Improving an antibody against ferrous iron transport protein A

The starting design is an antibody Fv modelled against ferrous iron transport protein A from Oscillospiraceae, possibly a single domain of it. Every structure and outcome here is computed from modelled interfaces rather than measured. Numbering runs sequentially along each chain, not by an antibody scheme.

Target: MSLISLNTLAVGEKAYVSKLGFGAKDRRRMQDIGLIDGTRVECLGKAISGDPAAYLIRGAVIALRSEDAAKIAVSKI

Starting design: VH: QVQLQESGGGLVQPRGSLKLSCAASGFTFSDYFMNWVRQAPGKGLEWVARIRDKDDDYATYYADSVRDRFTISRDDSQSMLYLQMNNLKTEDTGIYYCVRLTREGYFDYWGQGTTLTVSS VL: DIQLTQSPSSLAVSAGEKVTMNCKSSQNLNVPGVDVNVLAWYRQKPGQSPKLLIYWASTRASGVPDRFTGSGSGTDFTLTISSVQAEDLAVYYCKQWLSGTTFGGGTKLEIK

The predicted pose of the binder on its target:
Amino acid sequence: MSLISLNTLAVGEKAYVSKLGFGAKDRRRMQDIGLIDGTRVECLGKAISGDPAAYLIRGAVIALRSEDAAKIAVSKI
Amino acid sequence: QVQLQESGGGLVQPRGSLKLSCAASGFTFSDYFMNWVRQAPGKGLEWVARIRDKDDDYATYYADSVRDRFTISRDDSQSMLYLQMNNLKTEDTGIYYCVRLTREGYFDYWGQGTTLTVSS
Amino acid sequence: DIQLTQSPSSLAVSAGEKVTMNCKSSQNLNVPGVDVNVLAWYRQKPGQSPKLLIYWASTRASGVPDRFTGSGSGTDFTLTISSVQAEDLAVYYCKQWLSGTTFGGGTKLEIK
């Protein structure tokens, strides 16, 4: 198992959320969309510009900007 | 309230086989990745094997020192973890711990251990 | 492979003294962008199994007394016991899980 930043997860790859690197306000917002420690995520696709990327999180498709995804440590599957 | 209880250790001759068991209680076993960690007499800790959950098709991982000799498995309906050990060597001697892995990646609960001795 | 080197290998102190022990990693354990260090500390009392003390380098596990403090970042980490108690007689292990799973060799703490 390897820990990486979520923005480096390639399309089709899966991981578990290990740690959020946000301050209290932004952490709350990310947790509200389902980014809770231990949550499974899958990278579904990346925009042509490379930003944002689409992730499957708790059954919902969520777009995250690269700068936000970079603050999420994940354990790659 | 989390409890992990290993069993099945004993004395085995080199090249022999033995199967360890671990009974889990006090948590939803099927939600957790499970591991075996061992400790040779008077030595430090060595990770041995990991098994993931159903969502990951029960994927397994092994330390190089045991690859192709040991098989980790689980029975979620009975909350049991297993370690089948084949072609045992004297360097496999030690205490074997059943260990729960959080999805964040650290070990949060350990069993009391069961002792394997591989000796002629 | 990431190697963890603990120092000292053993030490003895009197009850009530402050103890510091170190864990050095062959590679940086910080996850870029997240600023989290992928290191844990475990305590193993004589005849017992290991118990989690600290994870993410500095977060105390539930039920761990606040005399135990984890600190450090990158490659250098420290476990500090601010006032050692008799029950702290144990071997202490660090563990990384950034890449694979490896333990340090341990630091044995004895109480005079």
């Amino acid at each position: 198992m390897s820990l990486i930043s979520l923005n480096t997860l390639a399309v089709g790859e899966k991981a578990y959320v290990s740690k959020l690197g946000f301050g209290a306000k932004d952490r709350r917002r990310m947790q509200d969309i389902g980014l809770i420690d231990g949550t499974r995520v899958e990278c579904l696709g990346k925009a042509i510009s490379g930003d944002p990327a689409a992730y499957l999180i708790r059954g919902a498709v969520i777009a995250l900007r690269s700068e936000d995804a970079a603050k999420i440590a994940v354990s790659k599957i | 309230q989390v409890q992990l209880q290993e069993s099945g250790g004993g004395l085995v001759q080199p090249r022999g086989s033995l199967k360890l068991s671990c009974a889990a209680s006090g948590f939803t076993f099927s939600d957790y990745f499970m591991n075996w960690v061992r400790q040779a007499p008077g030595k430090g800790l060595e990770w041995v094997a990991r098994i993931r959950d159903k969502d990951d098709d029960y994927a397994t991982y092994y330390a190089d020192s045991v690859r192709d000799r040991f098989t980790i498995s689980r029975d979620d309906s009975q909350s049991m973890l297993y370690l089948q050990m084949n072609n045992l060597k004297t360097e496999d001697t030690g205490i074997y711990y059943c260990v729960r892995l959080t999805r964040e990646g650290y070990f949060d609960y350990w069993g009391q251990g069961t002792t394997l001795t591989v000796s002629s | 492979d990431i190697q963890l080197t603990q120092s000292p290998s053993s030490l003895a102190v009197s009850a009530g003294e402050k103890v510091t022990m170190n864990c050095k990693s062959s590679q940086n354990l910080n996850v870029p962008g997240v600023d989290v260090n992928v290191l844990a500390w475990y305590r193993q009392k004589p005849g017992q199994s290991p118990k989690l003390l600290i994870y993410w380098a500095s977060t105390r596990a539930s039920g761990v007394p606040d005399r135990f403090t984890g600190s450090g970042s990158g490659t250098d980490f420290t476990l500090t016991i601010s006032s050692v108690q008799a029950e702290d007689l144990a071997v202490y292990y660090c563990k990384q899980w950034l890449s694979g799973t490896t333990f340090g060799g341990g630091t044995k703490l004895e109480i005079k």

The Fv lies across the target's strands. Heavy-chain F33, D56 and R103 gather around target Y16, and heavy-chain D56 forms a salt bridge with target R40. Light-chain V31, V38, W56 and L98 surround target L3, while light-chain L98 and G100 make backbone hydrogen bonds with the target's N-terminus. Each round alters the parent sequence, meaning the best design so far.

The first round's variant, heavy-chain L101M + light-chain V38Y, should bind the target far less tightly than the parent sequence. L101 has no stable contact, whereas V38 rests against target L3. The variant cannot be placed reliably on the target. A tyrosine ring may crowd L3, though the methionine could also contribute.

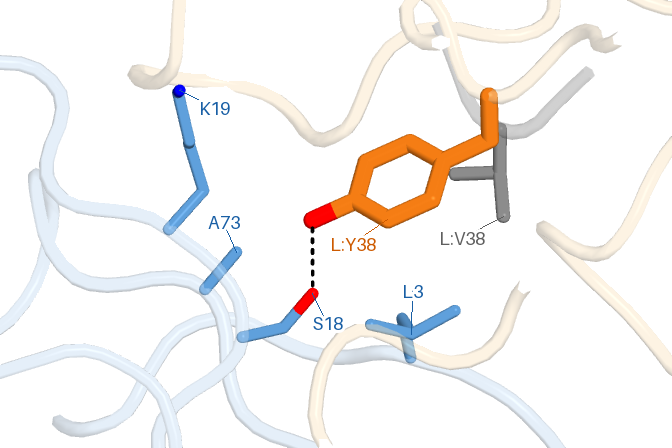
Light-chain V38Y near target L3, S18, K19 and A73, with the old side chain gray, the new one orange and target residues blue. The close-ups each come from a single predicted structure, whose polar contacts are dashed; the text follows the consensus of the predictions, so the two can differ.

With heavy-chain R103K + light-chain W56Q, predicted binding appears greatly diminished. R103 lies against target Y16 and G38, and W56 covers target L3, S18 and K19. No dependable binding position emerges, perhaps because both changes give up flat groups that pack well.

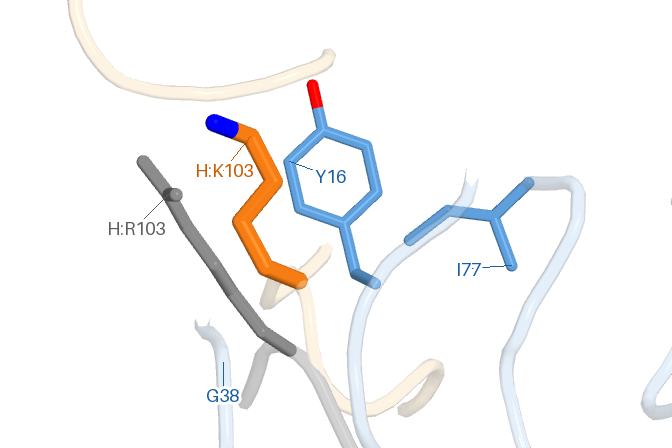
Heavy-chain R103K near target Y16, G38 and I77.

The next round brings heavy-chain R52W + light-chain G33V, and predicted affinity falls steeply. R52 hydrogen-bonds to the backbone of target K76 and leans on I77, while G33 only grazes target A70 and K71. The variant's placement is uncertain. Tryptophan may be too bulky here, or valine may sit poorly in the loop.

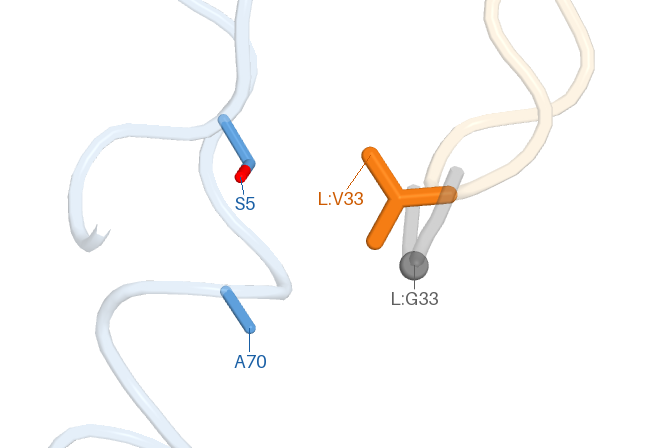
Light-chain G33V near target S5 and A70.

The light-chain V38W + L98M variant is expected to bind far more weakly than the parent sequence. Both original residues touch target L3, and L98 also pairs with its backbone. The model finds no convincing fit. As with tyrosine, a large ring at position 38 is a plausible but unisolated cause.

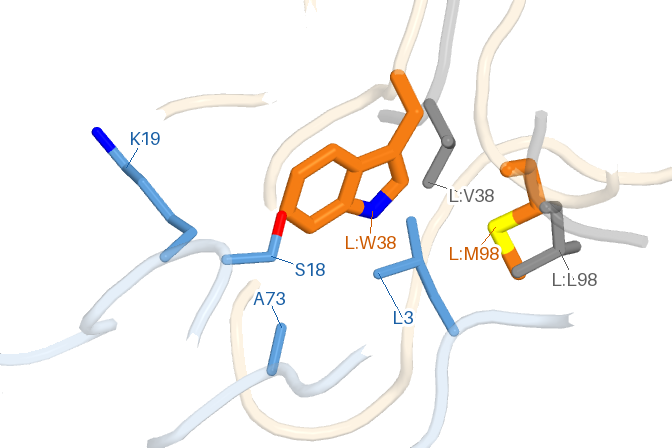
Light-chain V38W + L98M near target L3, S18, K19 and A73.

In the presence of heavy-chain R103L + E104Y, modelled binding appears much reduced. E104 contacts target S18 and D37, so replacing it might seem to relieve repulsion between the acids. However, R103's grip on target Y16 and G38 is altered too, and no trustworthy arrangement remains to separate the effects.

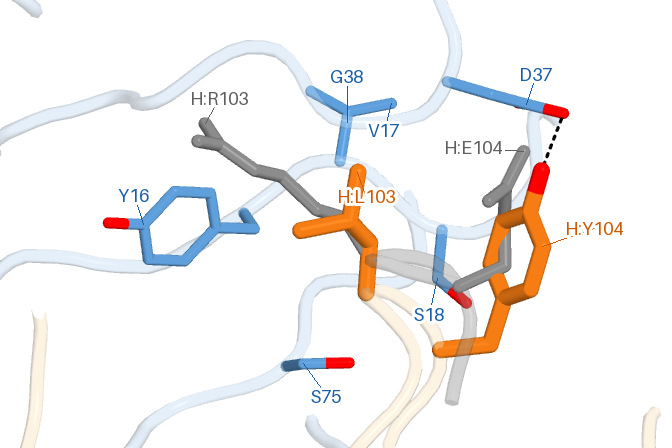
Heavy-chain R103L + E104Y near target Y16, V17, S18, D37, G38 and S75.

Heavy-chain L101N + light-chain N30S come next, and predicted affinity rises. Neither position holds a stable contact before or after, so the benefit is probably indirect. Heavy-chain D53 takes over from D56 in hydrogen-bonding to target Y16, heavy-chain R52 trades packing on target I77 for a hydrogen bond to S75, and light-chain V31 reaches target I4. The salt bridge to target R40 is lost. This variant becomes the parent sequence.

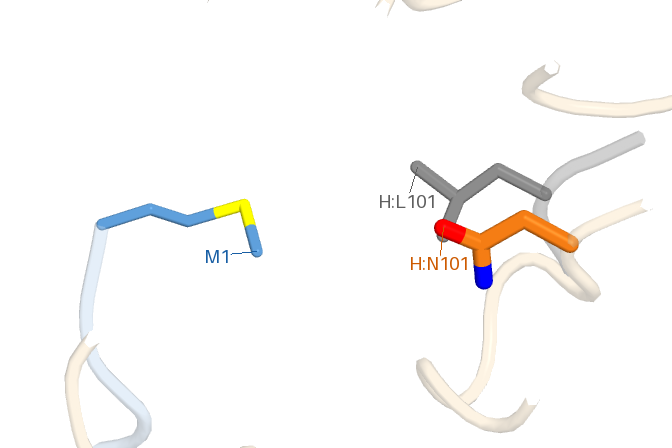
Heavy-chain L101N near target M1.

The light-chain V34Y + L98M variant should bind much less tightly than this parent. V34 nestles among target S5, K71, I72 and A73, and L98 keeps its backbone bond to target L3. The variant has no reliable placement. Tyrosine may overfill the valine's niche, although L98M also appeared in an earlier setback.

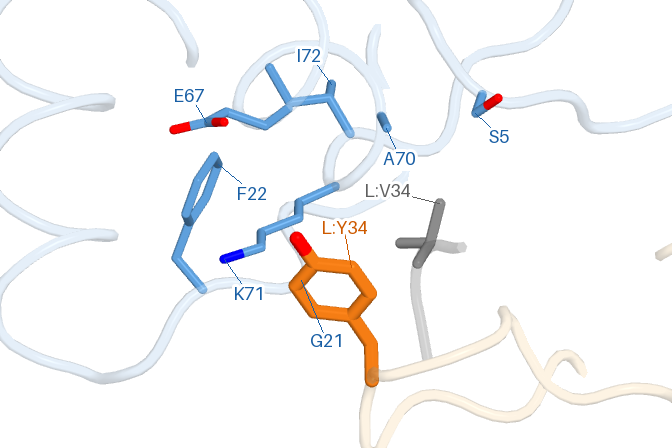
Light-chain V34Y, laid onto the parent's pose, near target S5, G21, F22, E67, A70, K71 and I72.

With heavy-chain R50M + light-chain W56Y, computed binding appears sharply diminished. R50 contacts target M1, and W56 spans target L3, S18 and K19. The model cannot settle on a complex, which may mean that even another aromatic ring cannot replace tryptophan, or that the arginine matters.

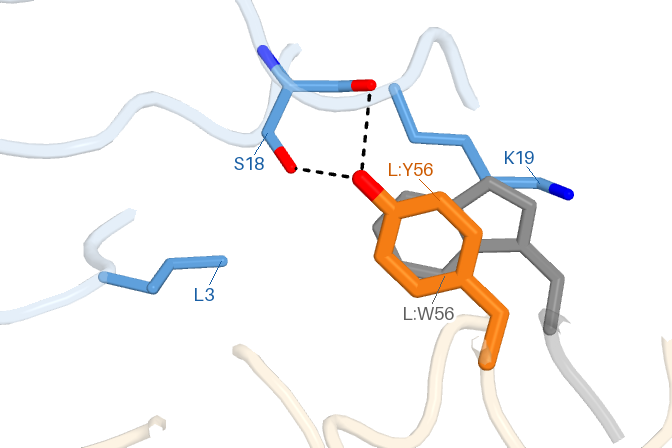
Light-chain W56Y near target L3, S18 and K19.

Another round introduces heavy-chain F33R + R50K, and predicted affinity falls. R33 still lies against target Y16, as phenylalanine does, but K50 loses steady contact with target M1. Heavy-chain R52 also gives up its bond to target S75. The shorter lysine may simply lack the reach of arginine.

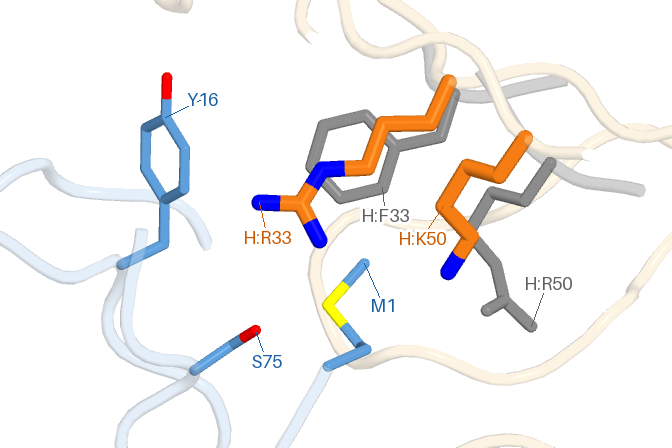
Heavy-chain F33R + R50K near target M1, Y16 and S75.

The light-chain G33P + L98T variant is predicted to bind far less tightly than the parent sequence. G33 skims target A70 and K71, and L98 pairs with the backbone of target L3. No credible fit is found. Proline restricts the backbone and threonine branches close to it, so either could distort its loop.

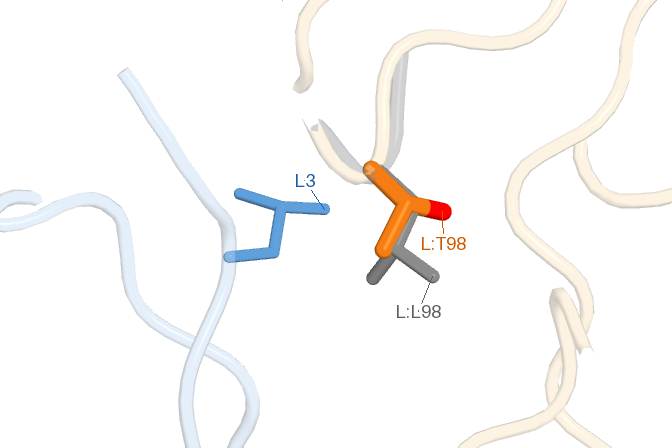
Light-chain L98T, laid onto the parent's pose, near target L3.

In the presence of heavy-chain D56F + light-chain G33T, predicted binding appears greatly enhanced. In this parent D56 merely rests on target I77, whereas F56 lies across target K14, A15 and Y16. T33 turns a glancing touch into packing on target A70 and a hydrogen bond to its backbone. Heavy-chain F33, R52 and D53 also gain packing on target M1, I77 and Y16, respectively. The ring probably buries more nonpolar surface, and threonine offers a hydroxyl that valine and proline lack. The credit cannot be divided, and both changes enter the parent sequence.

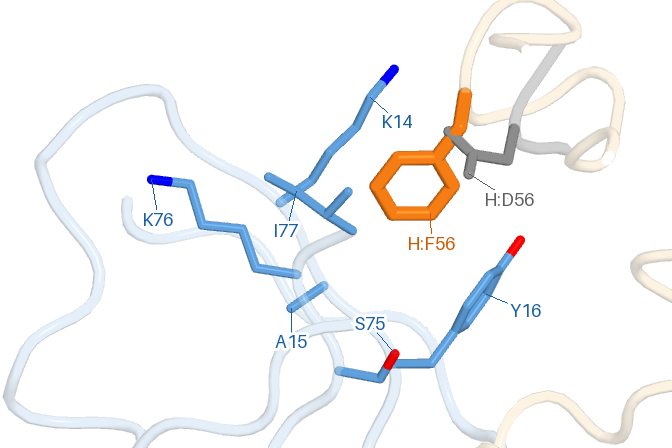
Heavy-chain D56F near target K14, A15, Y16, S75, K76 and I77.

The binder next takes heavy-chain R103K + E104F, and its computed affinity drops steeply. K103 keeps target Y16 but loses G38. F104 packs against target S18, D37 and G38, yet the backbone hydrogen bond from position 104 to S18 disappears, as does that between light-chain G100 and target M1. Removing the like charge near D37 apparently does not repay these losses.

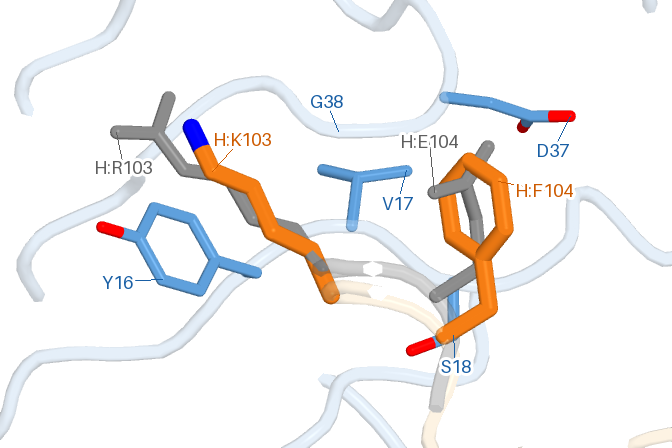
Heavy-chain R103K + E104F near target Y16, V17, S18, D37 and G38.

The heavy-chain R52A + light-chain W97Y variant should bind more tightly than the parent sequence. Both side chains shrink and touch less: position 52 goes from packing on target I77 to brushing it, and position 97 goes from packing on target M1 and L3 to brushing L3. The freed room may let neighbours settle. Heavy-chain F56 now reaches target I77, heavy-chain D55 forms a salt bridge with target R40, and the backbone of heavy-chain R103 bonds to target S75, although heavy-chain F33 leaves target Y16. Both changes are carried forward.

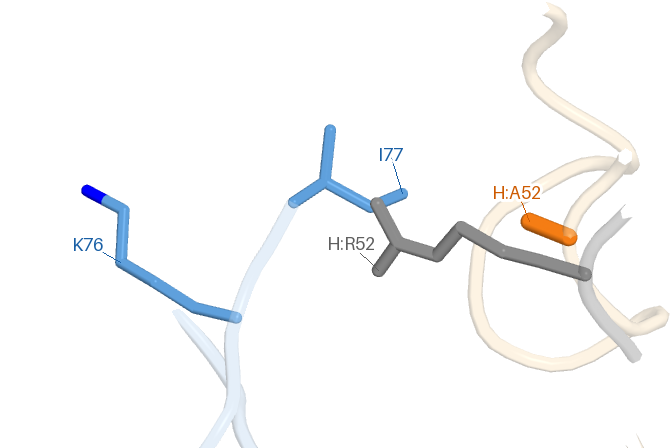
Heavy-chain R52A near target K76 and I77.

With heavy-chain E104I + light-chain V36T, modelled binding appears diminished. I104 still contacts target S18 and D37 but, like phenylalanine, lacks the backbone bond to S18. T36 keeps valine's packing on target K19 and adds a hydrogen bond, while light-chain V34 slips away from target S5 and I72. The new bond seemingly cannot offset what is lost.

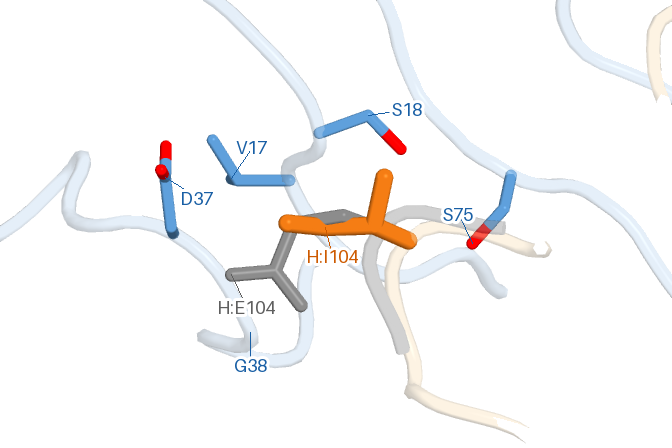
Heavy-chain E104I near target V17, S18, D37, G38 and S75.

Light-chain V31Y + S99Q follow, and predicted affinity falls sharply. Y31 retains target L3 and I4 and exchanges A73 for S5, hydrogen-bonding to its backbone. Q99, like serine, hardly reaches target M1 and S2. Light-chain V34 gains target K19 and the backbone of heavy-chain E104 bonds to target S75, but V34 loses target S5 and I72, and light-chain T33 loses its packing on target A70. The larger ring probably displaces its own loop.

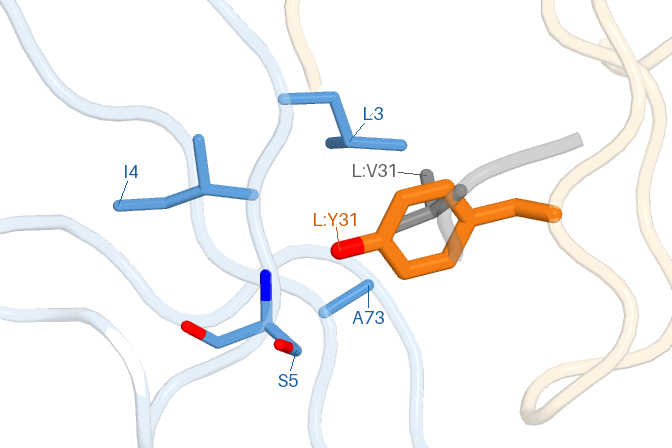
Light-chain V31Y near target L3, I4, S5 and A73.

The best design overall carries heavy-chain R52A + D56F + L101N and light-chain N30S + G33T + W97Y. It is predicted to bind far more tightly than the starting design, with a confidently modelled interface.

Final design: VH: QVQLQESGGGLVQPRGSLKLSCAASGFTFSDYFMNWVRQAPGKGLEWVARIADKDFDYATYYADSVRDRFTISRDDSQSMLYLQMNNLKTEDTGIYYCVRNTREGYFDYWGQGTTLTVSS VL: DIQLTQSPSSLAVSAGEKVTMNCKSSQNLSVPTVDVNVLAWYRQKPGQSPKLLIYWASTRASGVPDRFTGSGSGTDFTLTISSVQAEDLAVYYCKQYLSGTTFGGGTKLEIK

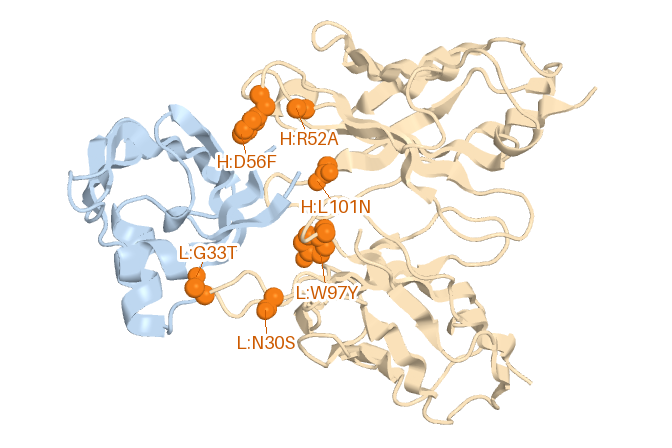
The whole final complex, with the target pale blue, the binder pale orange and side chains that differ from the start as orange spheres.

Because the changes come in pairs, preferences at single positions remain inferences. Around target K14, A15, Y16 and I77, the predictions favor an aromatic ring at heavy-chain 56 and a small neighbour at 52, with heavy-chain D53 and D55 bonding to target Y16 and D55 pairing with target R40. They favor keeping heavy-chain R103 against target Y16 and G38, and heavy-chain E104 at target S18 despite the nearby D37. Near target M1, they favor heavy-chain F33 and N101, with R50 left unchanged.

On the light chain, the predictions favor compact valines at 31, 34 and 38 against target L3 and the K71 to A73 stretch, a small hydrogen-bond donor at 33 for target A70, and tryptophan at 56 over target L3, S18 and K19. Light-chain L98 and G100 are best kept for their backbone pairing with the target's N-terminus. The things to avoid are large rings in place of those valines, nonpolar replacements for heavy-chain E104, and new contacts that cost neighbouring residues theirs.